# Sequential mutation of an antibody Fv against an ArsR-type helix-turn-helix protein

Target, an HTH arsR-type domain-containing protein: MKEIKLYNQSTPQSFQIYEKKFKALADQKRLHILYELCQRGETCVCDLTGFLELPQSKLSYHLKLLLDANLIKKETKGTWSYYDINKKEVDALLSEQLCCIFRPMS

Starting Fv: VH: QVQLVQSGAEVKKPGASVKVSCKAFGYIFLINYIHWVRQAPGQGLEWVGWINILFGVTNYAQKFQGRVTMTRDTSISTAYMELSRLRSDDTAVYYCARDLIVKGGFIALDYWGQGTMVTVSS VL: DIQMTQSPSSVSASVGDRVTIACRASQSVRNLLNWYQQRPGKAPQLLIYAASTLLSGVPSRFSGSGSGTDFTLTINSLQPEDFATYYCQQSVGGRLTFGGGTKLEIK

A model of the two together, with the target as the first chain:
């Protein structure tokens, strides 16, 4: 008698990861941050405060939520923090049509 | 092919308001910024502010805070700048310009409207 | 706001000359510095962004250099169409400031 095994039985942990990512996307300020990073590429936090019209403390809160969801990356260059889209993770999470929210299809 | 077309010249009295329009052609208006820059006769360029078309967020030069309002109507690809409580030193050509959106967070203005002369005289 | 100082305020030169225009920021703008050309009666036109990158279609006789606080626009072998006013512009923090301009006149 042959035992039949199911493929990919580790889904409960994956749903927690997806929940975190979708919760991070469900905010106008965080969508705006992703828009700027998609359009301008790697951006200094000092410039992001201007683009978002947010105090640095409020911007940092939103950046942390996006970092914790692995949707953006951070690199410190000297005394300045730079942020960029995590293209691999965003592409894996969103369909090609949904990614165009930040860059409309031409 | 990118073109920004502005409304015509205006003559106003001190204390009035003016609203200048800027209609965009040849690119996707929704996903960009529009900047406003003015130039008094014989003088240099002075940034007034910008509007992010997609999110509606604005940033105004300190000098104009409280007197300027920037808006847009995405259905007709048009941006607006309204300046209130006009005075004679607001006499200038007002330009709209598109943000190139350059890697590294740069703001560079690659296409400009033809300019709108606003004259404030008593 | 960051102040941008251009020098000289005007310069007279002949066709074929090499001209250098300076722009100084009151504090570091990194490389967030652009150069514009404005011909009389016309809107400004972008020449150079990111301190040294020529916009597509701009003649190679134009070049930009510098970083931090000190920037230079150089025009090699002036042509008749280059007689105009030149402005530098910074964009740190998403807020723009222009230099006072340098008028380039025919000698």
């Amino acid at each position: 008698m042959k035992e039949i095994k199911l493929y990919n039985q580790s889904t409960p942990q994956s749903f927690q990861i997806y929940e975190k990512k979708f919760k991070a996307l469900a905010d106008q300020k965080r969508l705006h941050i992703l828009y700027e990073l998609c359009q301008r590429g790697e951006t200094c936090v000092c410039d992001l405060t201007g683009f978002l019209e947010l105090p640095q403390s409020k911007l940092s809160y939103h950046l942390k939520l996006l970092l914790d969801a692995n949707l953006i990356k951070k690199e410190t260059k000297g005394t300045w923090s730079y942020y960029d889209i995590n293209k691999k993770e965003v592409d894996a999470l969103l369909s090609e049509q949904l990614c165009c929210i930040f860059r409309p299809m031409s | 092919q990118v073109q920004l077309v502005q409304s015509g010249a205006e003559v106003k009295k001190p204390g009035a308001s003016v609203k200048v329009s800027c209609k965009a052609f040849g690119y996707i208006f929704l996903i960009n910024y529009i900047h406003w820059v003015r130039q008094a006769p014989g003088q240099g360029l002075e940034w007034v502010g910008w509007i992010n078309i997609l999110f509606g967020v604005t940033n105004y030069a300190q000098k104009f805070q409280g007197r300027v309002t920037m808006t847009r109507d995405t259905s007709i690809s048009t941006a607006y700048m309204e300046l209130s409580r006009l005075r004679s030193d607001d006499t200038a050509v007002y330009y709209c310009a598109r943000d190139l959106i350059v890697k590294g967070g740069f703001i560079a203005l690659d296409y400009w409207g033809q300019g709108t002369m606003v004259t404030v005289s008593s | 706001d960051i102040q941008m100082t251009q020098s000289p305020s005007s310069v007279s030169a002949s066709v074929g000359d090499r001209v250098t225009i300076a722009c100084r920021a009151s504090q570091s703008v990194r490389n967030l510095l652009n150069w514009y050309q404005q011909r009389p009666g016309k809107a400004p036109q972008l020449l150079i962004y990111a301190a040294s990158t020529l916009l597509s279609g701009v003649p190679s006789r134009f070049s930009g250099s510098g970083s931090g606080t000190d920037f230079t626009l150089t025009i090699n072998s002036l042509q008749p169409e280059d007689f105009a006013t030149y402005y530098c512009q910074q964009s740190v923090g998403g807020r723009l400031t222009f230099g006072g301009g340098t008028k380039l006149e025919i000698k």

The site was largely helical. Target H32, Y35 and F51 offered rings for packing, while target E36, R40, D47 and E53 supplied charges. Heavy CDR-H1 and CDR-H2 covered target H32, Y35 and E36, CDR-H3 gathered around target R40, and the light chain reached target D47.

All structures and binding outcomes described here were computed, not measured. Binder residues are labelled heavy or light, and numbering runs sequentially along each chain instead of following an antibody scheme.

## 1. Heavy N32G and I101L

In the starting design, heavy N32 grazed target Y35, and heavy I101 packed against target Q39 and R40. Introducing heavy N32G and I101L left predicted binding essentially unaltered. The glycine still grazed target Y35, and the leucine retained packing only with target R40. Neither mutation was kept.

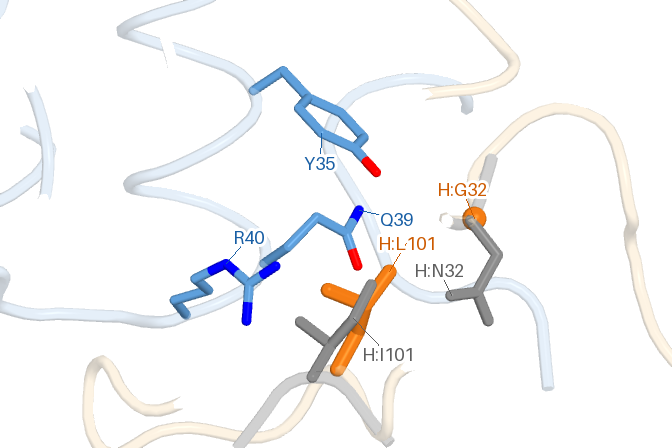
Heavy I101L and N32G near target Y35, Q39 and R40, with old side chains in gray, new ones in orange and target residues in blue. Each close-up shows one of several predicted models, with close polar atoms joined by dashes; the text follows the consensus of the predictions, so the two can differ.

## 2. Heavy I28W, L54Y and V57M; light G93H

Heavy I28 had no stable contact, heavy L54 lay against target Y35, and heavy V57 against target H32 and E53. The light G93 backbone hydrogen-bonded to target D47. With the four mutations in place, the candidate was predicted to underperform the starting design and was dropped.

Each larger side chain found a new partner: heavy W28 reached target M105, heavy Y54 target I101, heavy M57 target L52, and light H93 target C46. However, heavy position 54 left target Y35, heavy F55 left target L31, and heavy N59 lost its hydrogen bond to target E53. The added contacts apparently did not repay these losses.

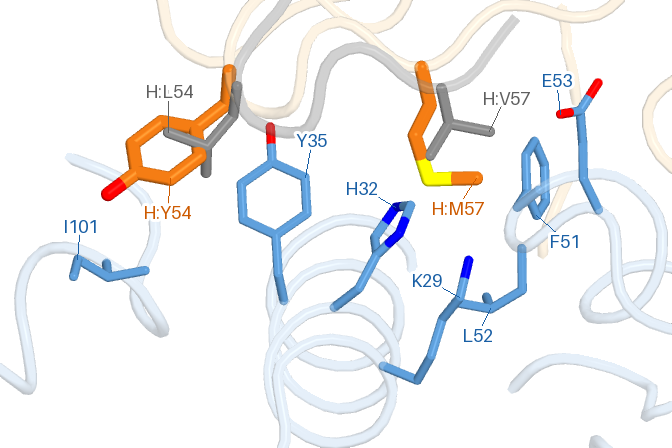
Heavy V57M and L54Y with nearby target residues, including H32, Y35, L52, E53 and I101.

## 3. Heavy N32V, Y33R and K103Y; light R30W

Heavy Y33 hydrogen-bonded to target E36, and light R30 formed a salt bridge with target D47. Heavy N32 and K103 only brushed target Y35 and R40, respectively. The four mutations sent predicted binding sharply downward and were discarded. No reliable pose emerged, so loss of the salt bridge was only one possible cause.

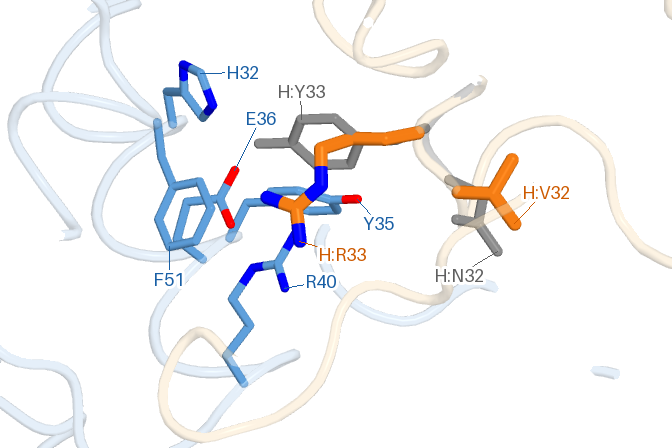
Heavy Y33R and N32V, laid onto the earlier design's pose, with target H32, Y35, E36, R40 and F51.

## 4. Heavy I101L; light L32H

Heavy I101 rested on target Q39 and R40, while light L32 made marginal contact with target D47. Swapped into the starting design, the pair boosted predicted binding, making this the best design so far.

Heavy L101 again packed only on target R40, and light H32 remained at the fringe of target D47, so the contacts did not explain the gain. Since heavy I101L had brought no benefit alongside heavy N32G, the polar histidine beside an acid was the likelier contributor, although it was never tested alone.

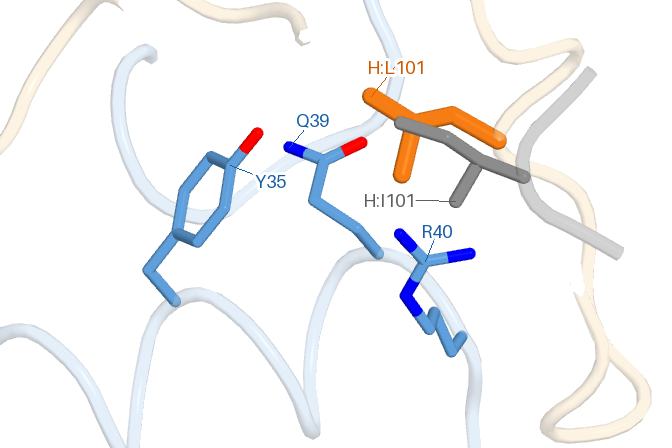
Heavy I101L with target Y35, Q39 and R40.

## 5. Heavy Y33L and F55W

Heavy Y33 both packed against and hydrogen-bonded to target E36, and heavy F55 covered target L31, H32 and Y35. With both mutations in place, the binder fell short of the best design so far in the prediction and was set aside.

The tryptophan kept the same partners, but heavy L33 merely skimmed target R40 and F51. Heavy I31 lost its backbone bond to target Y35, and heavy L101 its packing on target R40. Leucine cannot donate a side-chain hydrogen bond to target E36, which may have mattered even though heavy N52 gained one.

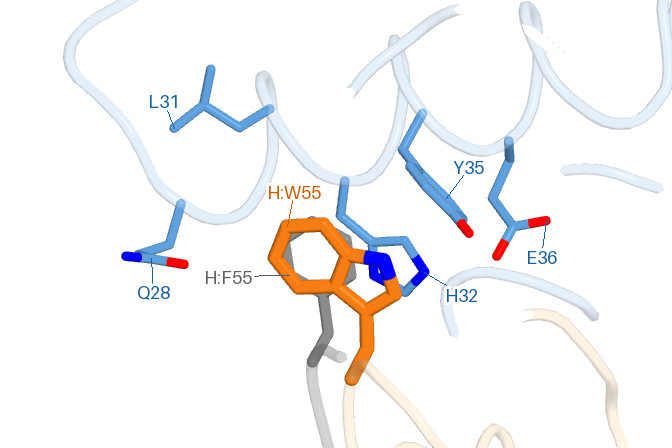
Heavy F55W with target Q28, L31, H32, Y35 and E36.

## 6. Heavy N52S and G105Q

Heavy N52 lightly touched target H32, Y35 and E36, and heavy G105 shared a backbone-to-backbone hydrogen bond with target R40. The predicted shift in binding was steeply downward, and neither mutation was retained. The complex could not be modelled with confidence. Glycine permits backbone angles that glutamine disfavors, so CDR-H3 may have been distorted, but the two effects were not separated.

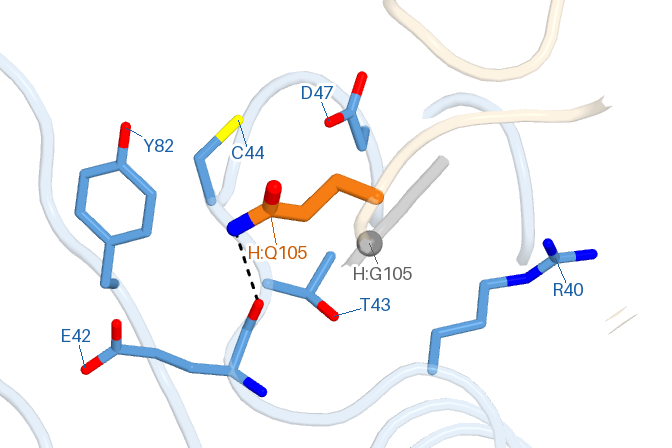
Heavy G105Q with target R40, E42, T43, C44, D47 and Y82.

## 7. Heavy L101Y; light R30Y

Heavy L101 packed against target R40, and light R30 paired with target D47. Placed in the best design so far, the two tyrosines severely impaired predicted binding and were rejected.

Heavy Y101 hydrogen-bonded to target Y35 and packed broadly, while light Y30 lay against target W80. The salt bridge disappeared, although light H32 gained a hydrogen bond to target D47. Bonds to the backbone of target C38, R40 and G50 were also lost. Extra aromatic packing seemed a poor exchange for these polar contacts.

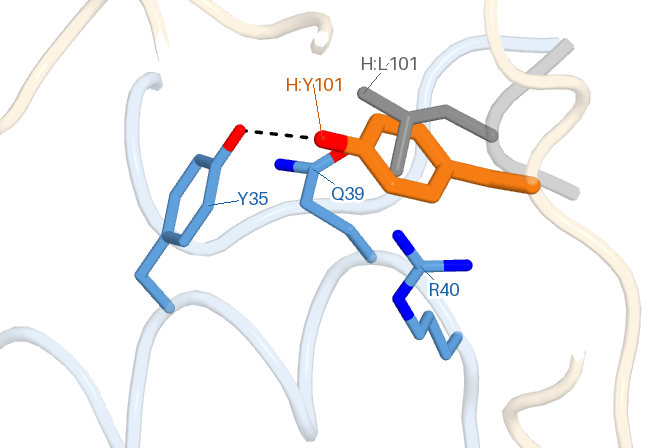
Heavy L101Y with target Y35, Q39 and R40.

## 8. Heavy I31F, W50V, G104Y and G105I

Heavy I31 contacted target Y35 and M105, heavy W50 covered target G50 and F51, and both glycines bonded to the target R40 backbone. Carrying all four mutations, the candidate was predicted to perform far below the best design so far and was dropped. Its placement was uncertain. Removing the broad tryptophan ring and crowding the glycine-rich loop were both plausible causes.

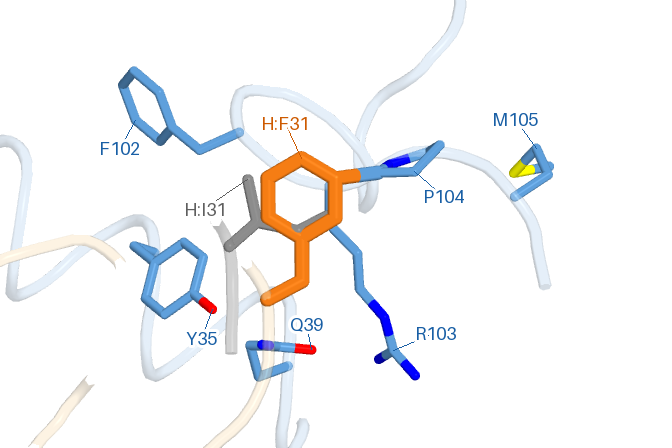
Heavy I31F with target Y35, Q39 and F102 through M105.

## 9. Heavy Y33K, D99E, F106N and I107M

Heavy Y33 hydrogen-bonded to target E36, and heavy I107 packed against target F51. Target R40 was held by a salt bridge from heavy D99 and a backbone bond from heavy F106. Predicted binding moved upward, and all four mutations were carried forward.

Heavy K33 formed a salt bridge with target E36, despite lying near the like charge of target R40. Heavy E99, N106 and M107 preserved their predecessors' contacts. Heavy N52 gained hydrogen bonds to target H32 and E36, and heavy G104 added one to target R40. This richer polar network probably outweighed lost bonds to target Y35 and E53 and lost packing on target L31, though no single mutation could be credited.

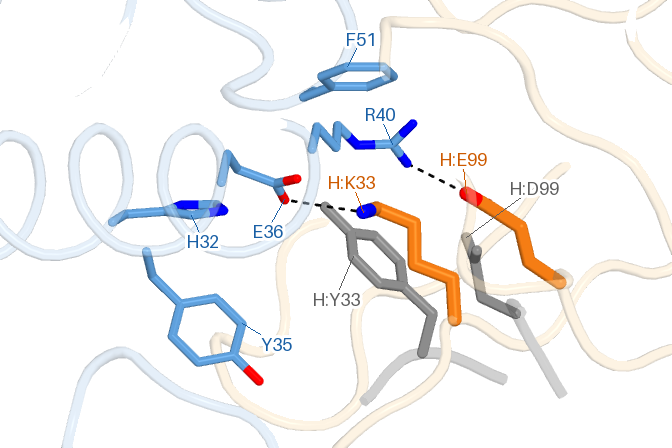
Heavy Y33K and D99E with target H32, Y35, E36, R40 and F51.

## 10. Heavy F55K, V57P and N59D; light H32A

Heavy F55 and V57 together covered target H32, Y35 and E53. Heavy N59 bonded to the target G50 backbone and lay against target E53, while light H32 grazed target D47. Introduced together, the mutations greatly weakened predicted binding and were not kept. No dependable pose was obtained. Loss of aromatic packing, a proline constraining CDR-H2, or an acid facing target E53 could each have contributed.

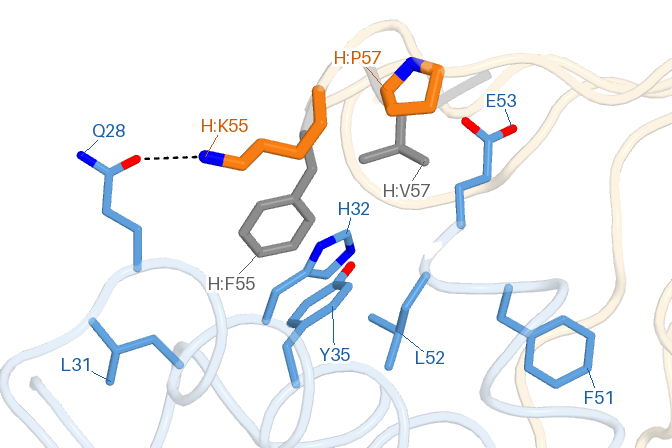
Heavy F55K and V57P with nearby target residues, including H32, Y35 and E53.

## 11. Heavy N32H; light V92S

Heavy N32 by now had no persistent contact, and light V92 only brushed target D47. With both mutations in place, the binder was predicted to outperform the best design so far and replaced it.

Neither new residue gained a contact. Heavy V57 lost its packing on target E53, and light R30 lost a hydrogen bond to target Y82. Serine may suit the acidic surroundings better than valine, but the contacts left the improvement unexplained.

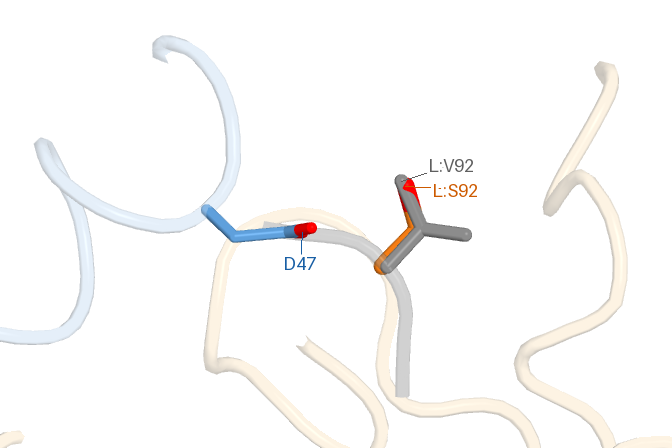
Light V92S with target D47.

## 12. Heavy K33Y, L101I, G105S and N106S

Heavy K33 paired with target E36, and the heavy N106 backbone bonded to target R40. Heavy L101 skimmed target Q39 and M105, and heavy G105 skimmed target R40, D47 and F51. The direction of predicted binding was downward, and the candidate was discarded.

Heavy Y33 replaced the salt bridge with a neutral hydrogen bond, and heavy I101 packed on target Q39. Heavy S105 bonded to target R40, but heavy positions 103, 104 and 106 each lost a contact with that arginine. A looser hold on either charged target residue could have explained the decline.

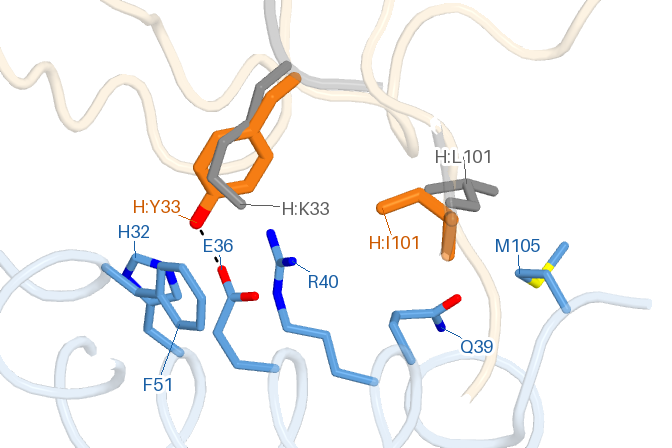
Heavy K33Y and L101I with target H32, E36, Q39, R40, F51 and M105.

## 13. Heavy E99Y and G104E

Both original residues held target R40, heavy E99 by a salt bridge and heavy G104 through its backbone. Swapped into the best design so far, the mutations strongly impaired predicted binding and were rejected. The Fv could not be placed reliably. Tyrosine removed the arginine's charge partner, and an acid at heavy position 104 apparently could not stand in, perhaps because the loop needed glycine there.

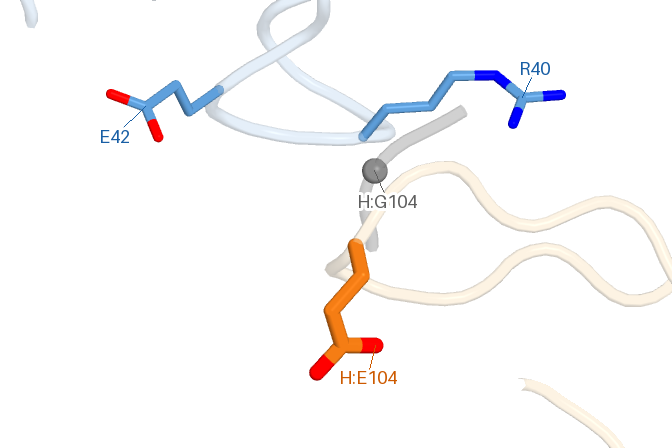
Heavy G104E, laid onto the earlier design's pose, with target R40 and E42.

## 14. Heavy N52H and K103H

Heavy N52 hydrogen-bonded to target H32 and E36. Heavy K103 bonded to the target Q39 backbone and lay against target R40. With two histidines in place, the candidate trailed the best design so far by a wide predicted margin and was dropped.

Heavy H52 kept the bond to target E36 but only packed against target H32 and Y35. Heavy H103 still touched target R40 but no longer bonded to target Q39. The rigid rings may have been unable to reproduce the original hydrogen-bond geometry.

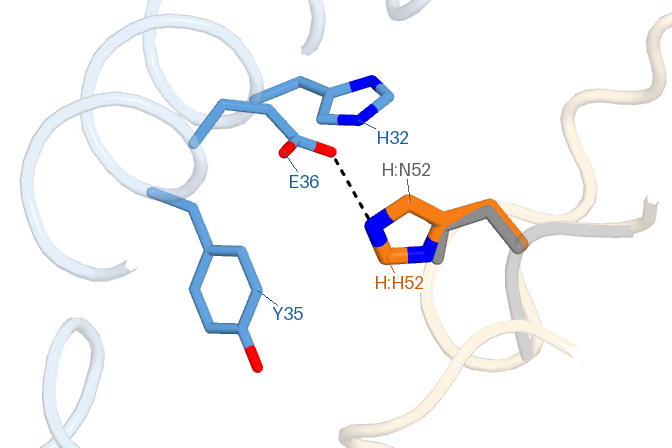
Heavy N52H with target H32, Y35 and E36.

## 15. Heavy K33P; light G94A

Heavy K33 formed the salt bridge to target E36, and light G94 lay at the edge of target D47, G50 and F51. Predicted binding shifted downward, and neither mutation was kept.

Light A94 packed against target G50 and F51, but heavy P33 made no lasting contact. Hydrogen bonds from heavy N52 to target H32 and from heavy N106 to target R40 also disappeared. The polar losses probably exceeded any benefit of the added methyl group.

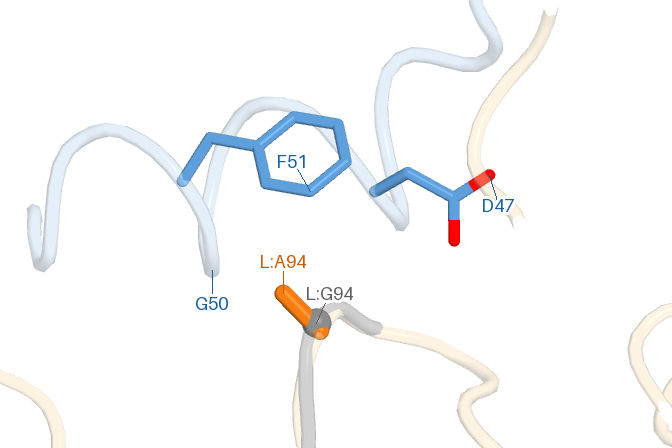
Light G94A with target D47, G50 and F51.

## Final design

Candidate 11 was the best overall, with predicted binding far better than at the start and a confidently modelled interface. It carried heavy N32H, Y33K, D99E, I101L, F106N and I107M, together with light L32H and V92S.

Final Fv: VH: QVQLVQSGAEVKKPGASVKVSCKAFGYIFLIHKIHWVRQAPGQGLEWVGWINILFGVTNYAQKFQGRVTMTRDTSISTAYMELSRLRSDDTAVYYCARELLVKGGNMALDYWGQGTMVTVSS VL: DIQMTQSPSSVSASVGDRVTIACRASQSVRNHLNWYQQRPGKAPQLLIYAASTLLSGVPSRFSGSGSGTDFTLTINSLQPEDFATYYCQQSSGGRLTFGGGTKLEIK

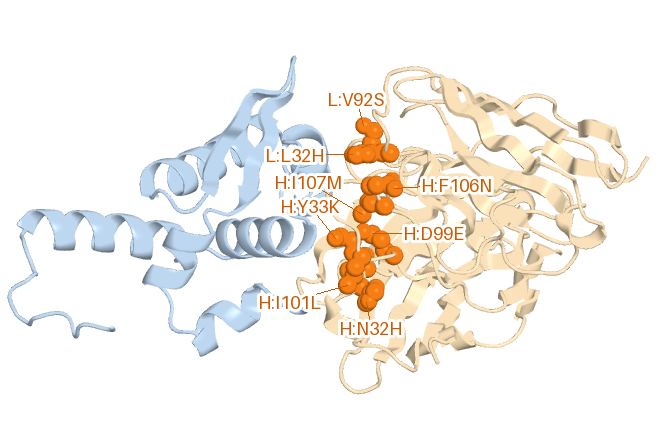
The final complex, with the target in pale blue, the binder in pale orange and side chains that differ from the start as orange spheres.

## What the predictions favored

The predictions favored complementary partners for three target charges: lysine at heavy 33 for E36, an acid at heavy 99 for R40, and arginine at light 30 for D47. Hydrogen bonds surrounded each pair. Heavy N52 linked target H32 and E36, heavy K103 reached the target Q39 backbone, and the backbones of heavy G104 and N106 held target R40. Light H32 and the light G93 backbone bonded to target D47.

Aromatic and other hydrophobic side chains completed the favored interface, with heavy W50 and M107 against target F51, heavy L54, F55 and V57 across target H32 and Y35, and heavy I31 against target P104 and M105.

Because mutations always came in groups, individual preferences remained inferences. The predictions argued against removing the salt bridges, replacing the glycines at heavy 104 and 105, and introducing proline at contact positions. Larger side chains that added packing while established hydrogen bonds were lost repeatedly accompanied weaker predicted binding.